Scientist: The target is a Transglycosylase SLT domain-containing protein from Pentapetalae.

Target sequence: MAVSFKYWEDCVDSHDLEEMWSSPCVTAEWLDAGESRGQKVHLSRDPDGQPFLTQTEMKIVAEITIRRHFANQIDPDMIRAISELESDRQPLATRYDKKTKSTTAGIMQLLPETADWLASDMGYRAYAVEGNPDLLFKPFVNVYFGAAYLKWLSSYDQKERSEEICS

Starting minibinder: MRRRRRRRGSGILPLLHAVQFGIPDMSEEELEEFVEEEVEELQEELEFDRDVLRRIVELVRAFLSNNPELDERVRAELESFIEILESR

The two are predicted to dock like this:
Amino acid sequence: MAVSFKYWEDCVDSHDLEEMWSSPCVTAEWLDAGESRGQKVHLSRDPDGQPFLTQTEMKIVAEITIRRHFANQIDPDMIRAISELESDRQPLATRYDKKTKSTTAGIMQLLPETADWLASDMGYRAYAVEGNPDLLFKPFVNVYFGAAYLKWLSSYDQKERSEEICS
Amino acid sequence: MRRRRRRRGSGILPLLHAVQFGIPDMSEEELEEFVEEEVEELQEELEFDRDVLRRIVELVRAFLSNNPELDERVRAELESFIEILESR
Repeated sequence: MAVSFKYWEDCVDSHDLEEMWSSPCVTAEWLDAGESRGQKVHLSRDPDGQPFLTQTEMKIVAEITIRRHFANQIDPDMIRAISELESDRQPLATRYDKKTKSTTAGIMQLLPETADWLASDMGYRAYAVEGNPDLLFKPFVNVYFGAAYLKWLSSYDQKERSEEICS
Repeated sequence: MRRRRRRRGSGILPLLHAVQFGIPDMSEEELEEFVEEEVEELQEELEFDRDVLRRIVELVRAFLSNNPELDERVRAELESFIEILESR
């Protein structure tokens, strides 16, 4: 499936876009780049033409996600660091690994089966990712499942904490 | 300037996934070799800024702390990875 991301509107819904505009840091960055409220906002592109999120955009996507779904219990800077390592913050990044026979997707380089497992078995159901792995190319979807996975890897035992897994 | 590199390996999250869950049709010995190879690939990306490297170390340390029954050879590989990142 080919996903073409020229504008933020290609990869986020209007609610998410409005939350991005509500961040003073994102607003300042977008206005300085010549963007305007009420018009489509360009995604940055590297010299190879691949879209990427700026450091500011990446931080704010992470902060919104952690506030919205994780009770601010995950450090957004961890999400930024992993996104930098895994994809250089490129939402369309993919990599096939012949040894594991699997393809990772998106900003945090998630396996579709990891997202499926988080949704089906761990209750992370904010996005209907099962059967729709291309959703992992959307920044808010990818970061949601990536944050859920980080929480699990770092032993935030969701049963023992009795905290809401997702809303 | 941001570095742009096309990684050949799976990355840090897929590596930790494989360590935790194994890989289908892969023996323990094959998994140990996979971990060694992926750690080497990640080490070749050591030109990341200091804050990124610190966060990766933090993640791997948390993982090791929360997986005390991890295979000793895999644990040693991840501990060596931390030492290399911290030496940068």

Colleague: All the structures and outcomes here are computed predictions, untested by experiment.

Scientist: The first step makes the binder replacements P14Q and E58Q. Is binding preserved?

Colleague: Yes, predicted binding is essentially preserved. Q14 keeps proline's contact with target T104, reaches L111 and hydrogen-bonds to T100 and S102, while Q58 loses most of its contact with target M78. These effects may cancel. The starting design remains the parent, the best so far, on which the next step builds.

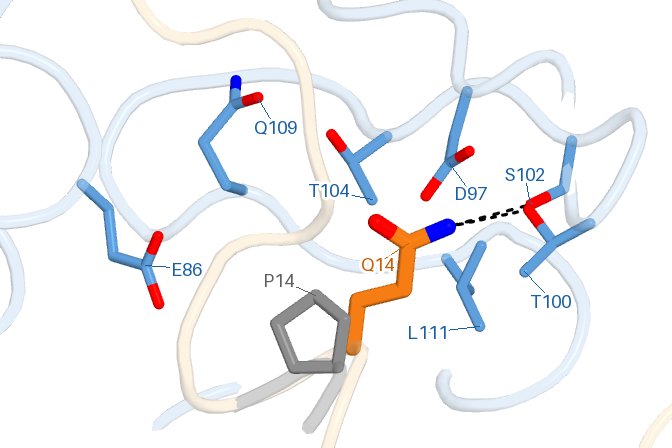
P14Q near target T100, S102 and T104, with the old side chain gray, the new one orange and target residues blue. Only one of the repeated predictions is pictured each time, with dashes for its possible hydrogen bonds; the description keeps to bonds found in a majority of the models.

Scientist: Would I23H with R55K compromise the binder's hold?

Colleague: Unlikely; the predicted hold tightens, and both replacements enter the parent. H23 still rests against target T100, and K55 keeps arginine's salt bridge to target D75 and its packing on D77, M78 and A81. The contacts don't explain the gain.

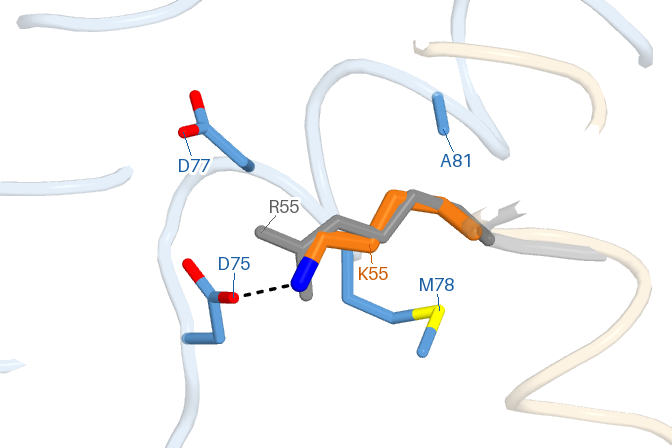
R55K beside target D75, D77, M78 and A81.

Scientist: With S10T, E38N and F63L, would the binder hold more firmly?

Colleague: No, less firmly in the prediction. N38 removes a negative charge near target D97, and L63 packs better against target L153. But T10 loses serine's backbone hydrogen bond to target R95, and binder H17 lets go of target Y149, which may outweigh those gains.

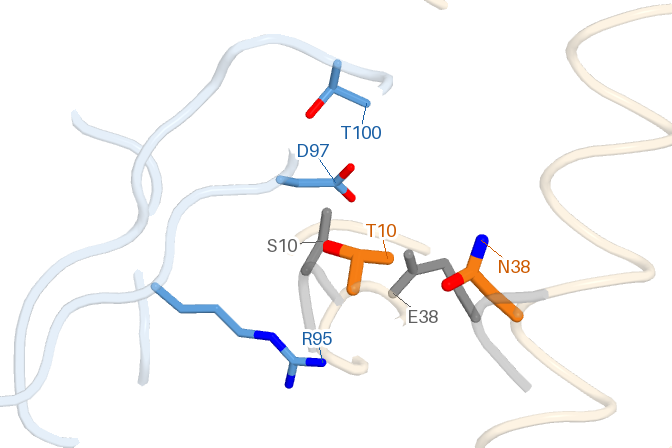
S10T and E38N near target R95, D97 and T100.

Scientist: Is binding preserved with L16R and D51N?

Colleague: No, predicted binding falls sharply, and the binder cannot be placed reliably. L16 only grazes target L153 in the parent, as D51 does target R80, so lost contacts explain little. Arginine may be poorly tolerated beside a hydrophobic patch, though its effect isn't isolated.

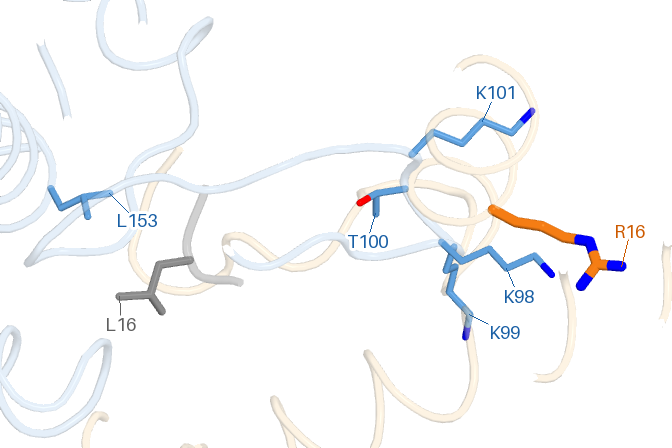
L16R overlaid on the parent's pose, with target K99, T100 and L153.

Scientist: Would R6S, G9V and F63M loosen the hold?

Colleague: Yes, that is the prediction. S6 removes a positive charge near target R95, but V9 loses glycine's backbone hydrogen bond to that residue, and M63 gives up a faint contact with target L153. The loop may need glycine's flexibility.

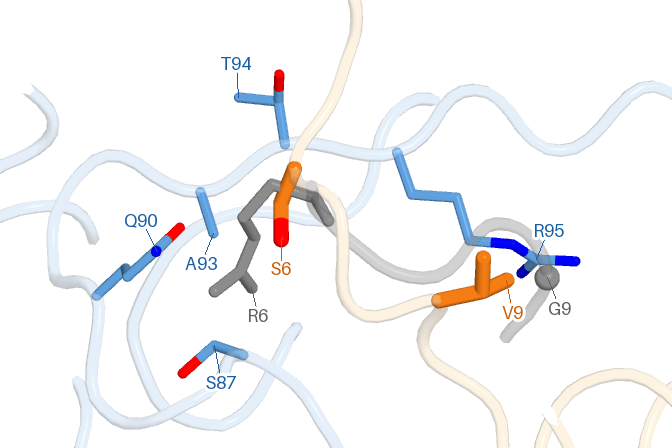
R6S and G9V near target T94 and R95, with the parent overlaid on the new pose.

Scientist: Would a binder carrying R4D, R6W and N66L grip more firmly?

Colleague: No, the modelled grip is weaker. Neither D4 nor W6 makes a lasting contact. L66 trades a hydrogen bond to the backbone of target S154 for packing on W152, L153 and Y156. Binder S10 and H17 also lose hydrogen bonds to target D97 and Y149, respectively, perhaps costing more than the packing returns.

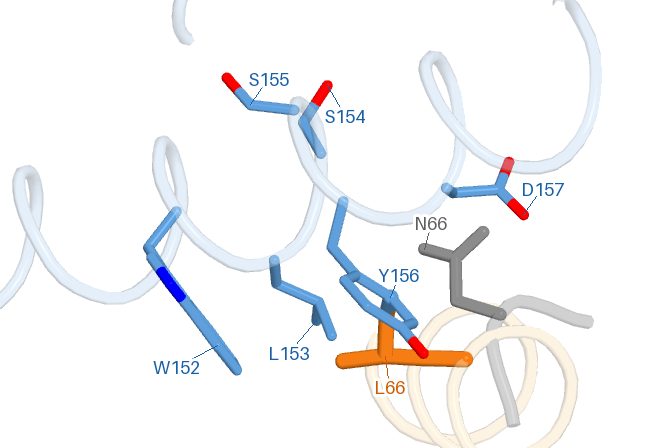
N66L among target W152, L153, S154 and Y156.

Scientist: Does the variant with F48Y and L59A preserve binding?

Colleague: No, predicted binding is greatly reduced. Y48 lies against target E84 and L85 as phenylalanine does. L59 covers target M78 and I82, whereas alanine hardly reaches M78, so an unfilled hydrophobic space is a plausible cause.

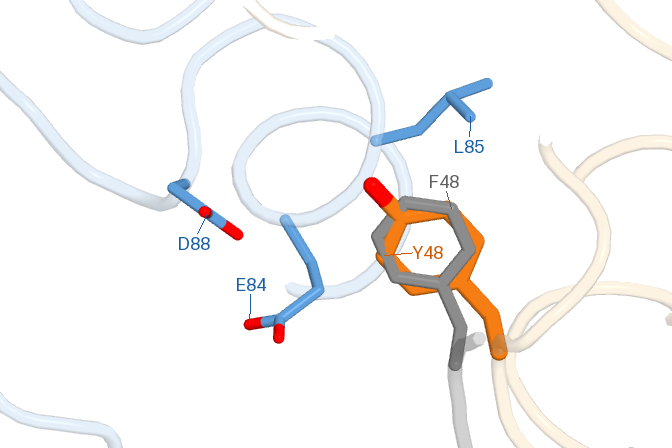
F48Y beside target E84, L85 and D88.

Scientist: Would F48Y compromise the hold if paired with R7L?

Colleague: Yes, the hold is expected to weaken. L7 loses arginine's light contact with target R95, and this time Y48 leaves target E84 and L85. Both tyrosine variants do worse, but neither tests that replacement alone.

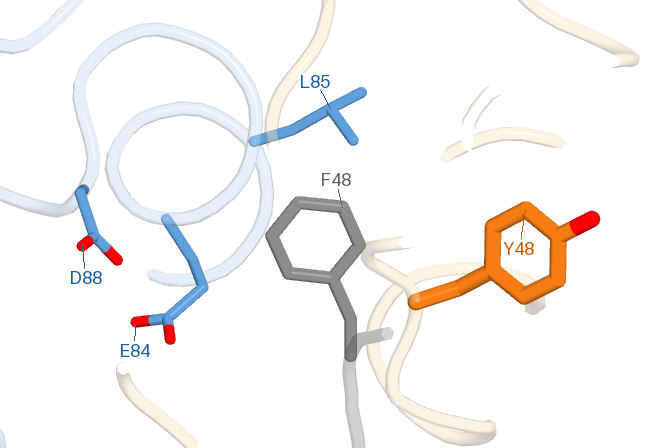
F48Y, from the pairing with R7L, with target E84, L85 and D88.

Scientist: Given S10V, F34L and F48L, would the binder hold more firmly?

Colleague: Yes, more firmly by prediction, and all three join the parent. Yet V10 loses hydrogen bonds to target R95 and D97, L34 gives up packing on target T100, and L48 only brushes target E84 and L85. Binder E38 no longer sits near target D97, which may ease repulsion, but the contacts leave the gain largely unexplained.

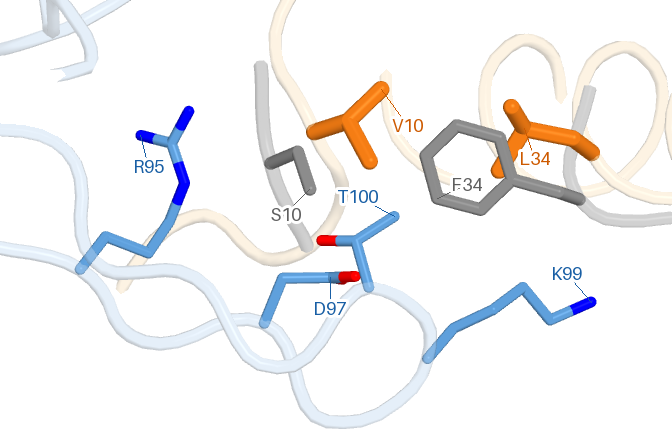
S10V and F34L near target R95, D97, K99 and T100.

Scientist: Is binding preserved after R4Q, P14Y and L34Q?

Colleague: No, computed binding is reduced. Position 4 has no stable contact either way. Y14 gains packing on target L111, and Q34 turns a glancing contact with target K99 into a hydrogen bond. However, binder M26 loses its packing on that lysine, possibly a poor exchange.

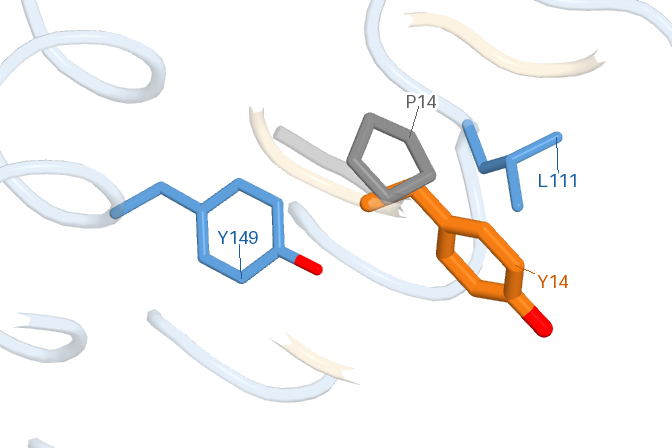
P14Y beside target L111 and Y149.

Scientist: Would R6S, P14E and M26L compromise the hold?

Colleague: Unlikely; the predicted hold stays about the same, and the parent is kept. Position 6 stays unengaged, and L26 preserves the packing on target K99. Where proline just skims target Y149, E14 hydrogen-bonds to Y149, T114 and the L111 backbone. The cost of stripping water from glutamate may offset those bonds.

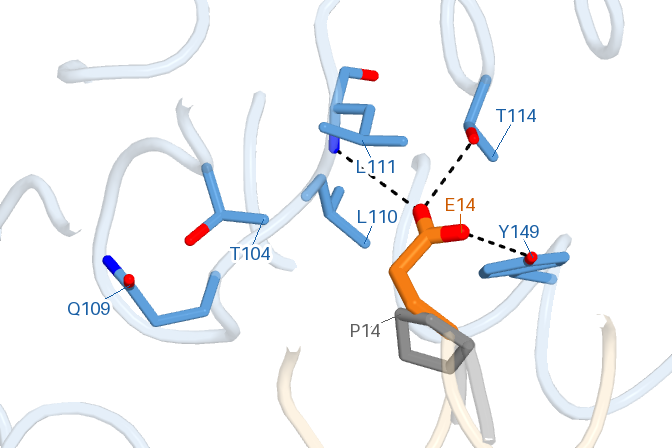
P14E among target L111, T114 and Y149.

Scientist: With E45W and I56W, would the grip be firmer?

Colleague: No, the predicted grip is far weaker, and the binder shifts. W45 gains packing on target L85, but W56 keeps only L85 of isoleucine's target partners A81, I82 and L85. Binder H17 also loses its hydrogen bond to target Y149. The tryptophans may be too bulky to let the helices settle.

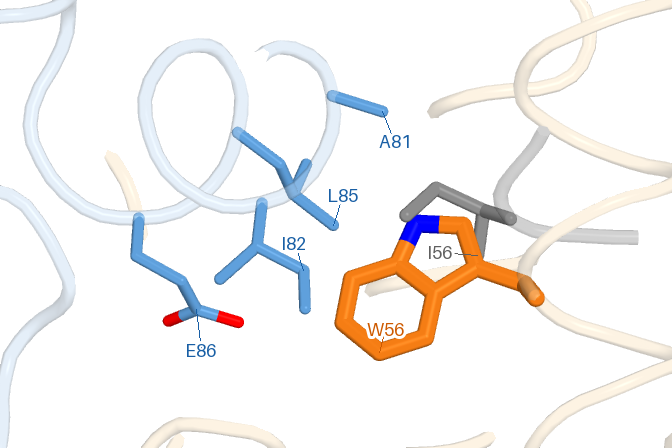
I56W near target A81, I82 and L85.

Scientist: Is binding maintained with L59K and P68K?

Colleague: No, it is predicted to drop steeply, with no dependable bound arrangement. P68 has no lasting target contact in the parent, while L59 rests on target M78. Together with the alanine variant, this suggests that position 59 needs a substantial nonpolar side chain.

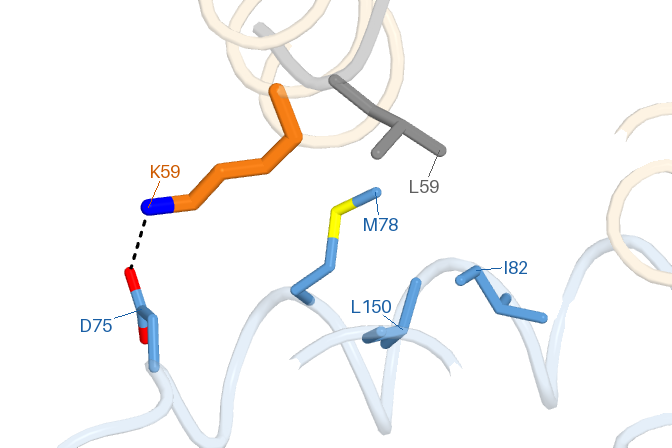
L59K with target D75, M78, I82 and L150.

Scientist: Would I12R and L42I weaken the hold?

Colleague: Yes, severely in the prediction, which leaves the binder's placement uncertain. In the parent, both residues lean on target L85, and the I12 backbone hydrogen-bonds to target E86. Adding charge at one position and altering branching at the other may disrupt this hydrophobic cluster.

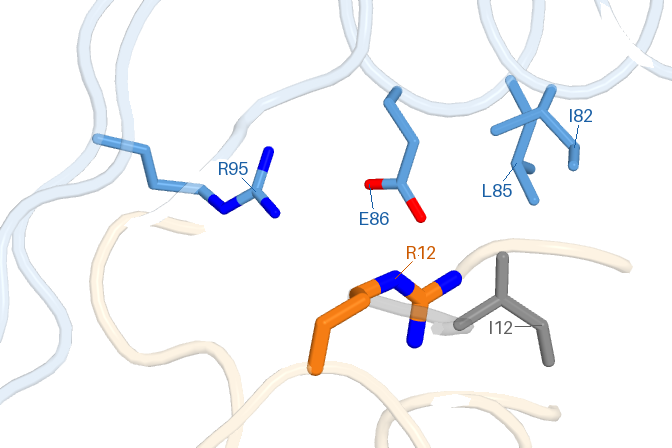
I12R overlaid on the parent's pose, near target L85, E86 and R95.

Scientist: Would G11A with L13F give a firmer hold?

Colleague: No, a much weaker one is predicted. A11 gains a backbone hydrogen bond to target E86. F13 keeps leucine's target partners I82, Y149 and L153 and adds M108, L110 and G146. But the binder shifts, and its H17 loses packing on target Y149, W152 and L153. The larger ring may win its contacts by displacing the helix.

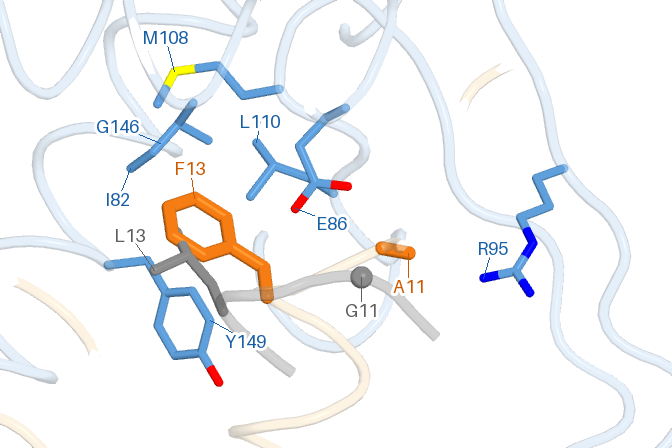
L13F and G11A among target I82, E86, M108 and Y149.

Scientist: Is binding preserved with G9K and L13K?

Colleague: No, expected binding is far weaker, and no trustworthy pose emerges. The parent's G9 bonds through its backbone to target R95, and L13 nestles among target I82, Y149 and L153. Lysine at 13 would probably bury a charge, and losing glycine may add loop strain.

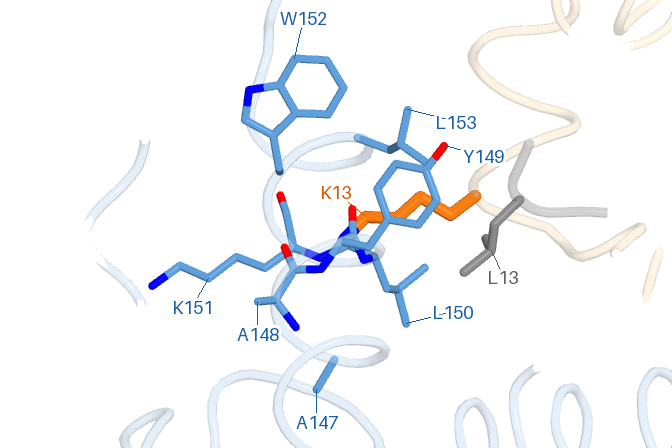
L13K overlaid on the parent's pose, near target Y149, L150 and L153.

Scientist: Would F21Y, E58Q and N66P compromise the hold?

Colleague: Yes, the predicted hold weakens greatly, and the binder sits differently. Y21 leaves target W152 and Y156 and only grazes S162, Q58 loses target M78, and P66 loses a faint contact with target S154. Proline may distort the third helix, or tyrosine's hydroxyl may fit the aromatic patch poorly; the effects can't be separated.

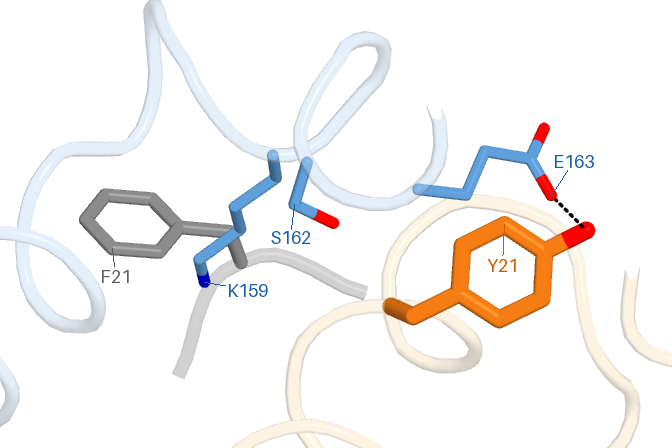
F21Y near target K159, S162 and E163, with the parent overlaid on the new pose.

Scientist: Which design is best overall?

Colleague: The one carrying S10V, I23H, F34L, F48L and R55K. Its predicted binding is far better than the starting design's, and its interface is modelled with confidence.

Final sequence: MRRRRRRRGVGILPLLHAVQFGHPDMSEEELEELVEEEVEELQEELELDRDVLRKIVELVRAFLSNNPELDERVRAELESFIEILESR

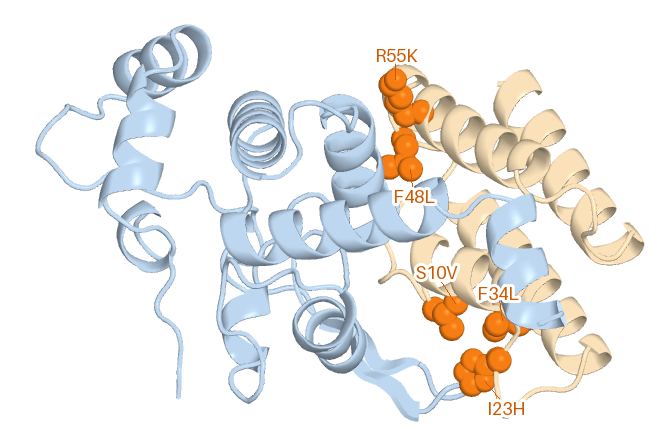
The final complex, with the target pale blue, the binder pale orange and side chains that differ from the start as orange spheres.

Scientist: What does this target want from a binder?

Colleague: The predictions favor medium-sized aliphatic side chains at the center: I12 and L42 on target L85, L13 among target I82, Y149 and L153, I56 across target A81, I82 and L85, and L59 on target M78. Alongside, they favor H17 hydrogen-bonding to target Y149 and the F21 ring against target W152 and Y156.

At the rim, the favored design keeps flexible G9 bonded to target R95, and its R7, E37 and K55 form salt bridges with target E86, K99 and D75, respectively.

Since every step combines replacements, lessons about single positions are inferences. Still, the predictions argue against putting charge in the hydrophobic center, enlarging L13 or I56 to aromatics, or shrinking L59. Extra contacts, such as the hydrogen bonds at binder position 14, need not improve predicted binding, so protect the central fit first.